How can a small helical protein grip a surface where greasy and charged groups lie side by side? The site considered here, on a galectin-related protein-like target from skates (Rajidae), mixes aromatic rings, prolines and an isoleucine with aspartates, glutamines, a lysine and a histidine. Covering nonpolar atoms is generally favorable, but polar groups that lose their water need new partners.

Target sequence: MAGSAAKRDRTIVDGDHLNNSLTSPDSEDAPRLTVPFCGSVKGGMRPGKKIIVMGMVDPNPASFEISLCCGDGDVSPADVAIELQARFTDQQFVRNAFVSGQWGEEESSTPYFPFIPDQPFRLEIHCEYQRFRILVDKHQLFDFHHRVQNFSAINEIKIIGDLQLTKLG

Starting binder: SLYDNVSEDTRETLRKIIREADKLEAKGKDQSPLRKNALQFFQHHFGNEGVEDLNVANDEDFAKLMSIIRELAQ

Co-folded model of the target and the binder:
């Protein structure tokens, strides 16, 4: 529906034809971490697992997104278990999920906006039984209660926007 | 430093704030988003003491905040 709330600038990007010139995130040859990035989460997510994204924010950024997706290939559009979006124009670090063809309610409460232009960051996504916990530079910012319950299906990470990736693990 | 309990992770984030503030001032660019972020970060980790009356849109008040931040980042 064209009138869906405020999501006109975000699309689910199928980045599998993008030339990363690299293997999956489990490759030891990390210099080929190019944005837009799409990689596999081996075995999917599970309680106790964490994803660490280290990057450098562009000098004049507008936004970037980091998403954990259900990359089963047969369903279009695929579910997005969590999409983290950093918006520099209004200093919002927001999150949502795309489930069964619909974006849910966007969550935006954070104690501060943790990203600084032209500077590095370390972002951690910790999967727990009931929630993802999100840390930036070792400081916990918020959690996001699971909307996608089949953790093993959450097997792709997609990263797009105004950053350079330096390490993914 | 007088702030013995400040973690190195917090000091490094304060240093990032200082670097961006210096860059924006040197280039004459709008500091409003940085000033909001700096105050919010400070209040979250250190509370309101010493900063509760500051209006960071005011240059003199922001300079007071940055003086505290530079001390903490040492």
């Amino acid at each position: 529906m064209a009138g869906s709330a405020a999501k006109r600038d975000r699309t689910i990007v199928d980045g599998d034809h993008l030339n990363n010139s690299l293997t999956s995130p489990d490759s030891e040859d990390a210099p080929r971490l190019t944005v837009p990035f799409c990689g596999s989460v081996k075995g999917g997510m599970r309680p106790g697992k964490k994803i660490i994204v280290m990057g450098m924010v562009d000098p004049n950024p507008a936004s970037f997104e980091i998403s954990l997706c259900c990359g089963d290939g047969d369903v279009s559009p695929a579910d997005v278990a969590i999409e983290l979006q950093a918006r520099f124009t209004d200093q919002q670090f927001v999150r949502n999920a795309f489930v069964s063809g619909q974006w849910g309610e966007e969550e935006s409460s954070t104690p501060y906006f943790p990203f600084i232009p032209d500077q590095p960051f370390r972002l951690e996504i910790h999967c727990e039984y009931q929630r993802f916990r999100i840390l930036v530079d070792k400081h916990q910012l918020f959690d996001f209660h699971h909307r996608v319950q089949n953790f093993s299906a959450i097997n792709e990470i997609k990263i797009i926007g105004d950053l350079q990736l330096t390490k993914l693990g | 430093s007088l702030y013995d309990n400040v973690s190195e992770d917090t000091r490094e984030t304060l240093r990032k704030i200082i670097r961006e503030a210096d860059k924006l001032e040197a280039k004459g660019k709008d500091q409003s988003p940085l000033r909001k972020n700096a105050l919010q970060f400070f209040q979250h980790h250190f509370g309101n003491e010493g900063v509760e009356d500051l209006n960071v849109a005011n240059d003199e008040d922001f300079a007071k905040l940055m003086s505290i931040i530079r001390e903490l980042a040492q």

All structures and outcomes here are computed, and none has been measured in the laboratory. The binder has 74 residues and faces the target with its first two helices. Mutations are always in the binder, and any residue numbered above 74 belongs to the target. Each mutant is made from the running best, initially the starting binder, and compared with it.

## Mutant 1: T13V

Thr13, in the binder's first helix, only grazes the target's Asp137 and His139. Changing it to valine is expected to help, and T13V enters the running best. Val13 rests against Asp137. The two side chains have nearly the same shape, so replacing a hydroxyl with a methyl probably improves the fit and avoids burying a poorly paired polar group.

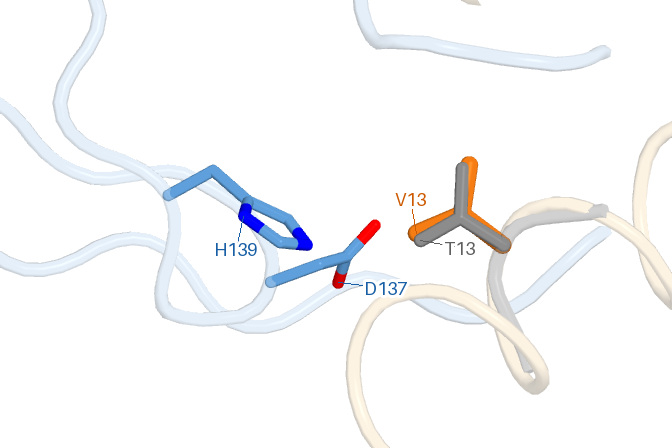
T13V beside Asp137 and His139, with the old side chain in gray, the new one in orange and the target's residues in blue. Here and below, any dashes link polar atoms that lie close in one sampled model; some don't hold up in repeat predictions, and the text doesn't count them.

## Mutant 2: R19Q, E20M

In the first helix, Arg19 hydrogen-bonds to the target's Gln119, and Glu20 lies against Ile116. The mutant scores below the running best and is dropped. Met20 reaches Ile116, Asp118 and Gln119, and the second helix gains contacts with Gln91 and Phe115. However, the shorter Gln19 loses the hydrogen bond, Val13 leaves Asp137, and Lys16 no longer leans on Gln119. These losses may outweigh the gains.

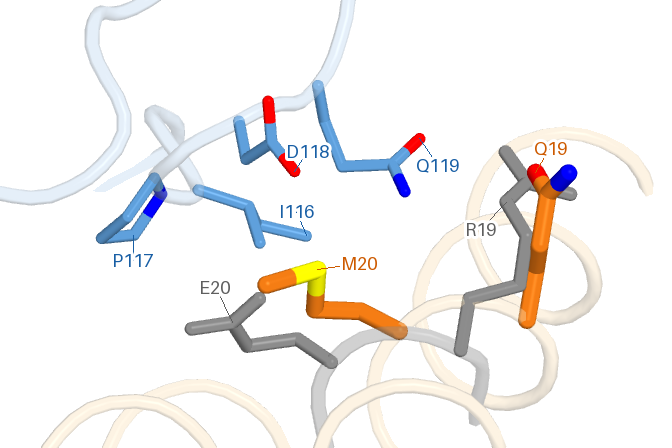
R19Q and E20M with the target's Ile116, Pro117, Asp118 and Gln119.

## Mutant 3: E20L, K64A

Glu20 touches Ile116, while Lys64, in the third helix, has no lasting contact with the target. Together the mutations are predicted to weaken binding, so neither is kept. Leu20 still meets Ile116, Ala64 stays clear, and the binder's Asn37 gains a hydrogen bond to the backbone of Phe113. The contacts do not explain the decline.

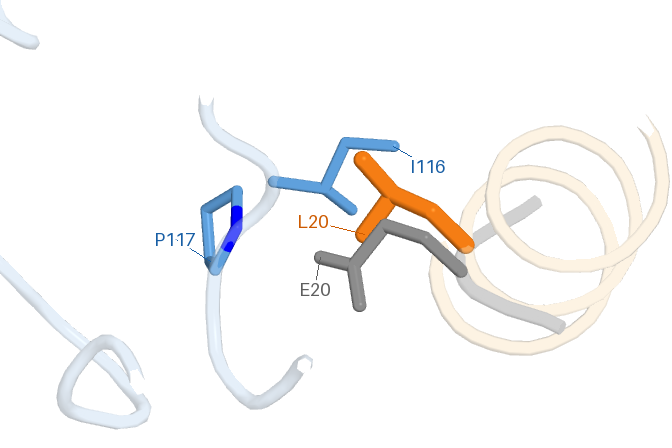
E20L near the target's Ile116 and Pro117.

## Mutant 4: Y3F, Q40L

Tyr3 sits in a loop off the interface, and Gln40, in the second helix, lies against the target's Tyr112. This pair is expected to enhance affinity, and both are carried forward. Phe3 remains off the interface, Leu40 keeps the Tyr112 contact, and Asn37 again bonds to the Phe113 backbone. Leucine plausibly suits an aromatic ring better than a polar amide does, although Y3F may contribute too.

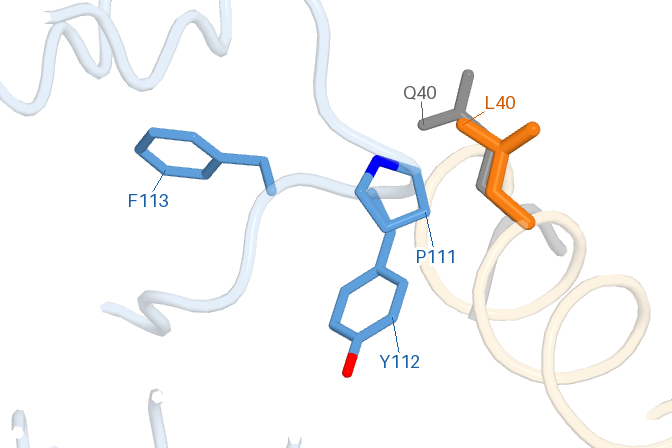
Q40L with the target's Pro111, Tyr112 and Phe113.

## Mutant 5: D9W, V13N

Asp9 and Val13, a turn apart in the first helix, touch the target's Lys138 and Asp137, respectively. The mutant scores far below the running best and is discarded. It cannot be placed reliably on the target, so its contacts are unknown. Tryptophan may be too bulky here, or asparagine too polar for the spot valine fills.

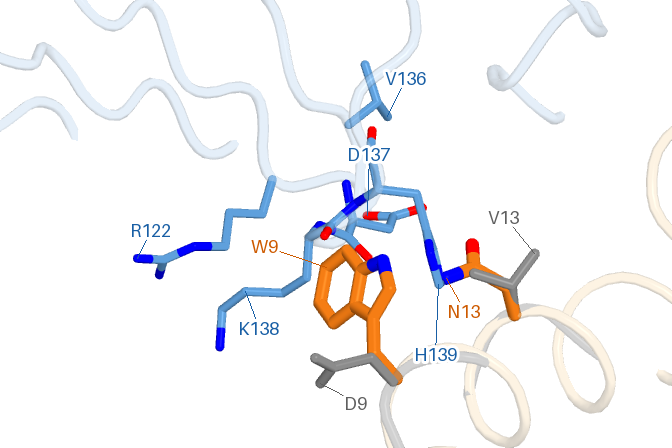
D9W and V13N laid onto the earlier design's pose, near the target's Val136, Asp137, Lys138 and His139.

## Mutant 6: D9A, E20Y

Asp9 rests on Lys138, and Glu20 on Ile116. The two mutations are predicted to strengthen binding greatly, and both join the running best. Ala9 retains the Lys138 contact, while Tyr20 covers Pro117 as well as Ile116. The binder's Thr10 gains a hydrogen bond to His139, though the backbone of Lys16 loses one to Gln119.

Aromatic rings stack well against proline, which could explain why this mutant succeeds where those with methionine or leucine do not. Alanine also favors helices, and the credit cannot be divided between the mutations.

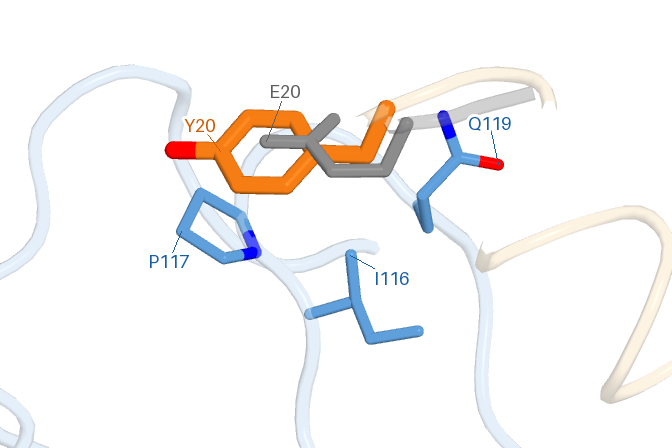
E20Y with the target's Ile116, Pro117 and Gln119.

## Mutant 7: V13T, K16R

Val13 contacts Asp137. Lys16, also in the first helix, forms a salt bridge with that aspartate, hydrogen-bonds to the backbone of Pro120 and lies along Gln119. The changes are expected to hurt and are left behind. Arg16 preserves the lysine's interactions and adds packing against Pro120, but Thr13 only brushes Asp137. Given mutant 1, losing valine is the likelier cause, though arginine may share the cost.

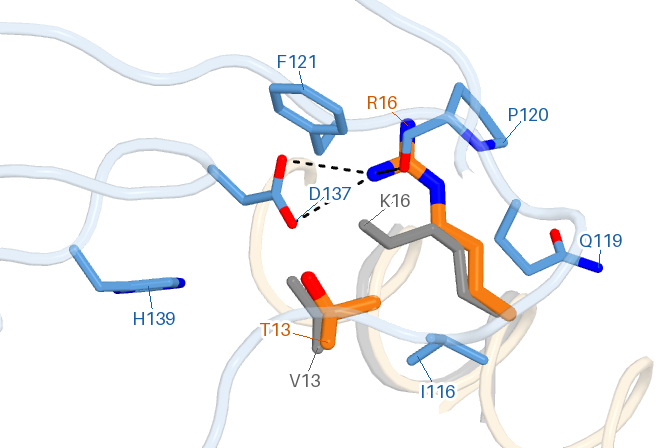
V13T and K16R near the target's Gln119, Pro120, Asp137 and His139.

## Mutant 8: Y20N, L40K

Tyr20 spans Ile116 and Pro117, and Leu40 sits against Tyr112. This mutant is expected to reduce affinity, leaving the running best unchanged. Asn20 touches Ile116 but no longer Pro117, while Lys40 still meets Tyr112. Both mutations put more polar side chains against largely nonpolar surfaces, so either could be responsible.

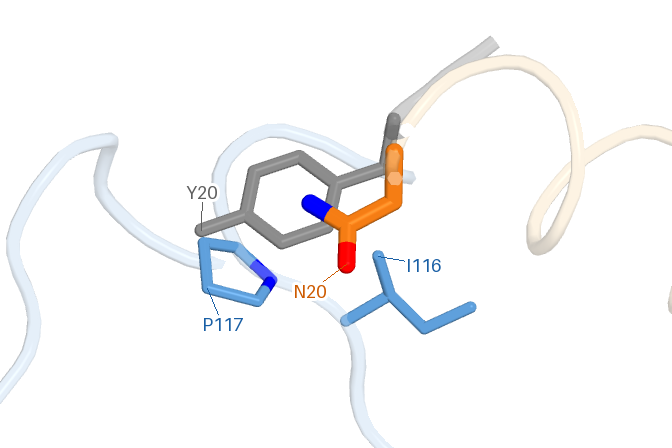
Y20N beside the target's Ile116 and Pro117.

## Mutant 9: K16D, H44N

Lys16 engages Gln119, Pro120 and Asp137, while His44, in the second helix, lies against Pro111 and Tyr112. The combination is predicted to be very harmful and is rejected. No dependable binding arrangement emerges. An aspartate at 16 would probably repel Asp137, and asparagine at 44 would offer the target's rings less surface than histidine does.

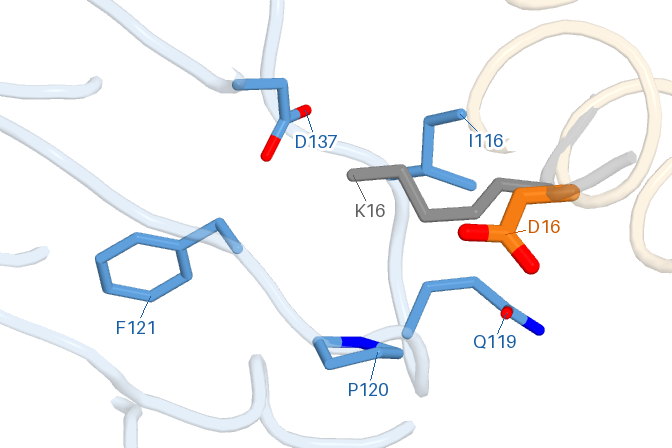
K16D laid onto the earlier design's pose, near the target's Gln119, Pro120 and Asp137.

## Mutant 10: K16G, Y20H, P33L, L40F

Lys16 bridges to Asp137, Tyr20 covers Ile116 and Pro117, Pro33 in the second helix touches Gln91, and Leu40 touches Tyr112. The mutant scores far below the running best, and none of its mutations is adopted. Its placement is too uncertain to read contacts from. Glycine is a suspect, since it removes the charge at 16 and tends to loosen helices, but the other changes cannot be judged separately.

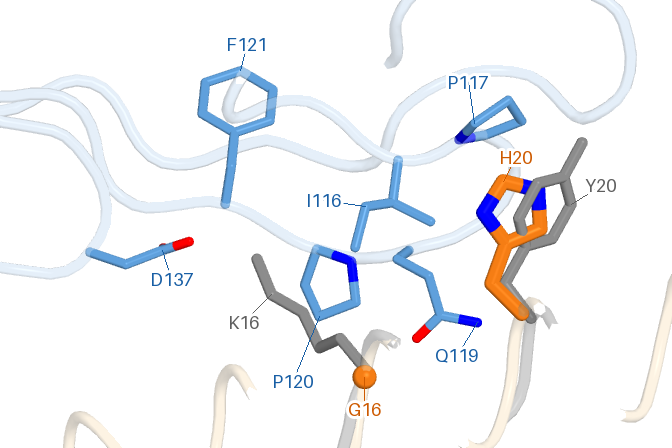
K16G and Y20H laid onto the earlier design's pose, near the target's Ile116, Pro117, Pro120 and Asp137.

## Mutant 11: P33L, L34H, N48S, E71R

Pro33 contacts Gln91. Its neighbor Leu34, the loop residue Asn48 and the third helix's Glu71 have no persistent target partners. The set is predicted to be helpful, and all four are retained. Leu33 rests on Gln91 and His34 just reaches it, while Ser48 and Arg71 stay away. Such small contact changes give no clear explanation. P33L also appears in mutant 10, a reminder that a group's outcome says little about each member.

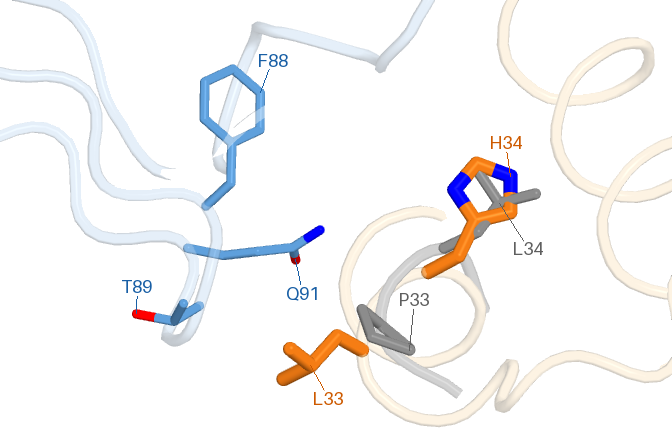
P33L and L34H with the target's Phe88, Thr89 and Gln91.

## Mutant 12: H34E, F41A

In the second helix, His34 skims Gln91 and Phe41 presses against Tyr112. The pair is expected to hurt badly and is set aside. The binder no longer has a well-defined position on the target. Removing the phenylalanine ring probably leaves a gap beside Tyr112, though the new charge at 34 could also matter.

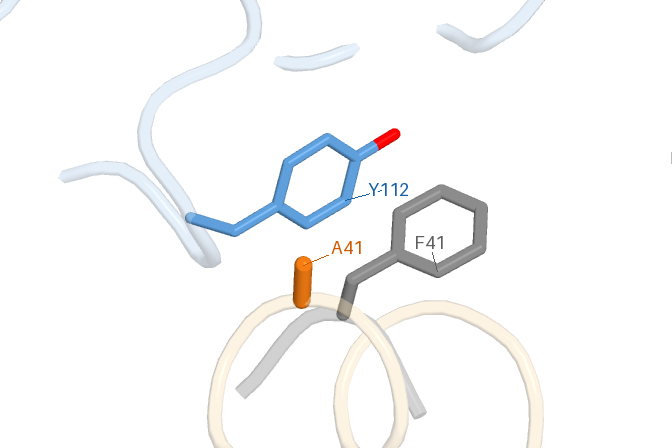
F41A laid onto the earlier design's pose, beside the target's Tyr112.

## Mutant 13: N55D

Asn55 lies in a binder loop with no steady partner on the target. Swapping it for aspartate is predicted to be harmless but brings no gain, so asparagine stays. Asp55 is also off the interface, presumably leaving its charge in water.

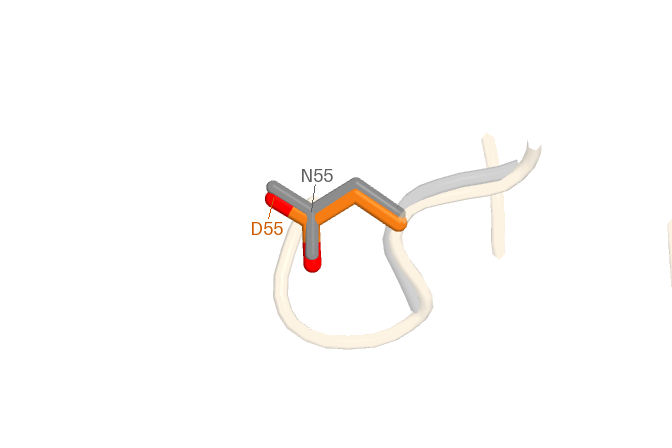
N55D, with no target residue close enough to be drawn.

## Mutant 14: K16L

Lys16 lies along Gln119, bonds to the Pro120 backbone and pairs with Asp137. Leucine here is predicted to weaken binding sharply and is not kept. Leu16 fits against Gln119 and Pro120, but the salt bridge and hydrogen bond are gone. Because this mutation stands alone, it is good evidence that packing cannot replace the charged tip, in keeping with mutants 9 and 10.

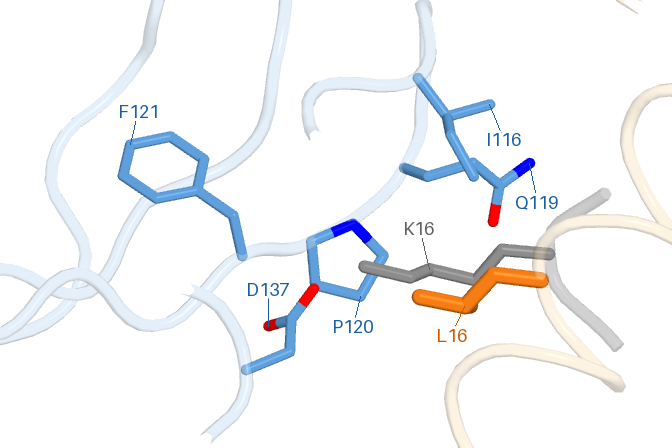
K16L among the target's Ile116, Gln119, Pro120, Phe121 and Asp137.

## Mutant 15: N37Q, G50A

Asn37, in the second helix, touches Phe113 and hydrogen-bonds to its backbone. Gly50 is a loop residue off the interface. The mutant scores above the running best and replaces it. Gln37 keeps the Phe113 interactions and also meets Gln91, forming a hydrogen bond there. Elsewhere, the backbone of Leu33 bonds to Gln91, His34 settles against Ile116, and Lys16 against Pro120. Glutamine's extra methylene probably supplies useful reach, while Ala50, still away from the target, might stiffen its loop.

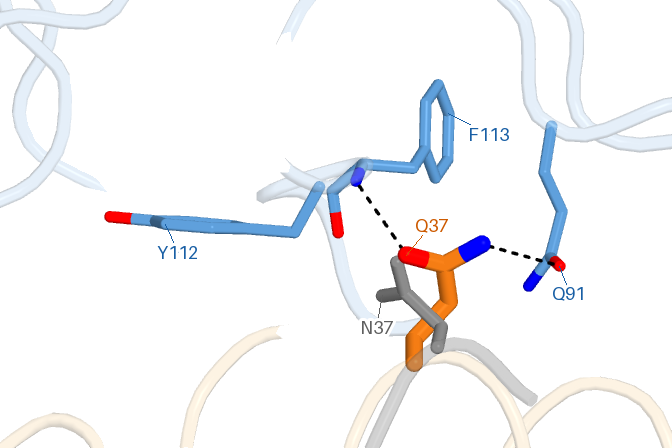
N37Q with the target's Gln91, Tyr112 and Phe113.

## Mutant 16: F41D

Phe41 sets its ring against the target's Tyr112. Aspartate in its place is expected to reduce affinity severely, so phenylalanine remains. No trustworthy model of the complex results. The mutation removes a large nonpolar surface and introduces a charge that is costly to bury. Together with mutant 12, it suggests that the ring is an anchor.

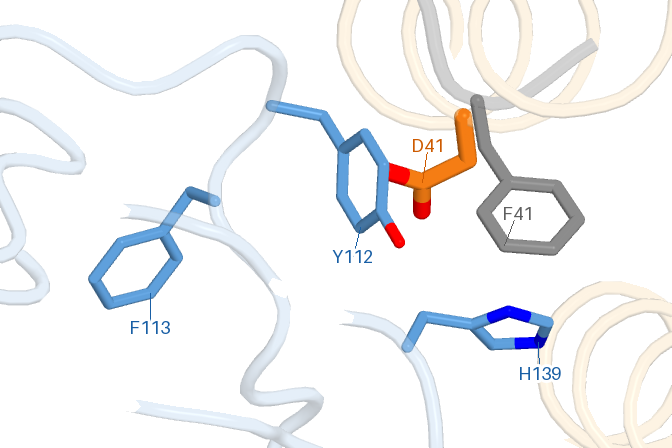
F41D laid onto the earlier design's pose, near the target's Tyr112, Phe113 and His139.

## Mutant 17: V13S, I17V, Y20M, H44N

Val13 touches Asp137, Ile17 grazes Ile116, Tyr20 covers Ile116 and Pro117, and His44 meets Pro111 and Tyr112. These mutations are predicted to be strongly harmful together, and all are dropped. The binder's orientation becomes uncertain. Every replacement is smaller, so packing may erode along both helices. H44N also features in mutant 9, but is never tested alone.

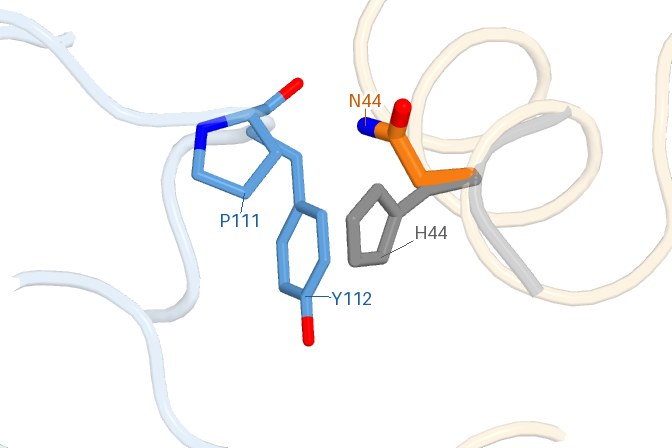
H44N laid onto the earlier design's pose, beside the target's Pro111 and Tyr112.

## Mutant 18: L33G

Leu33 contacts Gln91 through both packing and a hydrogen bond from its own backbone. With glycine, the design scores about level with the running best, which keeps its leucine. Gly33 loses the packing but preserves the hydrogen bond, suggesting that this side chain contributes little.

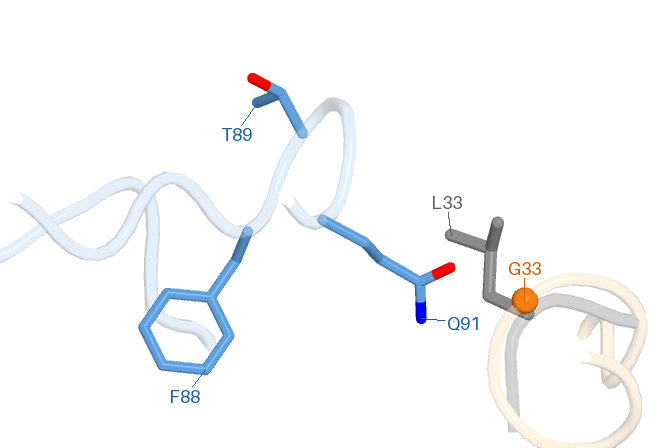
L33G near the target's Phe88, Thr89 and Gln91.

## The overall best

Mutant 15 is the best design and scores far above the starting binder, with a confidently predicted interface. It carries Y3F, D9A, T13V, E20Y, P33L, L34H, N37Q, Q40L, N48S, G50A and E71R.

Final binder: SLFDNVSEATREVLRKIIRYADKLEAKGKDQSLHRKQALLFFQHHFGSEAVEDLNVANDEDFAKLMSIIRRLAQ

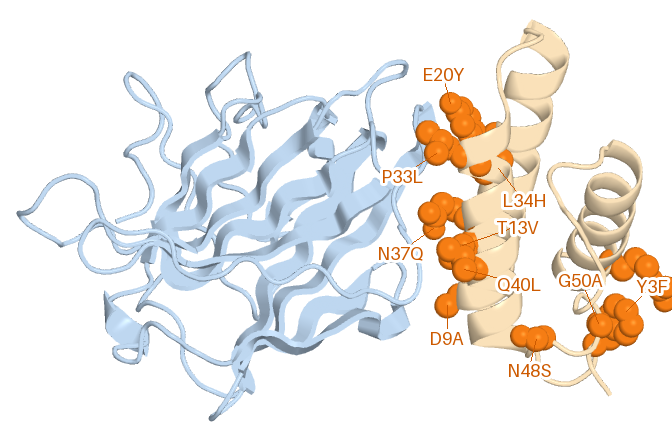
The final complex, with the target in pale blue, the binder in pale orange and side chains that differ from the start as orange spheres.

## What this target wants

Along the binder's first helix, the predictions favor a positive charge at 16, where lysine joins the target's Asp137 and the Pro120 backbone, and valine rather than threonine at 13. The largest improvement pairs a small alanine at 9 with a tyrosine at 20 that covers Ile116 and Pro117. The best design also keeps Thr10 bonded to His139, Arg19 bonded to Gln119 and Lys23 paired with Asp118, though none is tested in isolation.

Along the second helix, they favor surrounding the target's Tyr112 with rings and nonpolar surface from Leu40, Phe41, His44 and His45, with the firmest evidence for Phe41. A glutamine at 37, long enough to link Gln91 and the Phe113 backbone, also appears useful, while position 33 tolerates losing its side chain.

The predictions argue most clearly against removing the charge at 16 or putting a small or acidic residue at 41. Less directly, they discourage polar residues at 13, bulk at 9 and smaller side chains at 20 or 44. Overall, they favor close packing over the target's nonpolar patches while keeping its polar groups paired.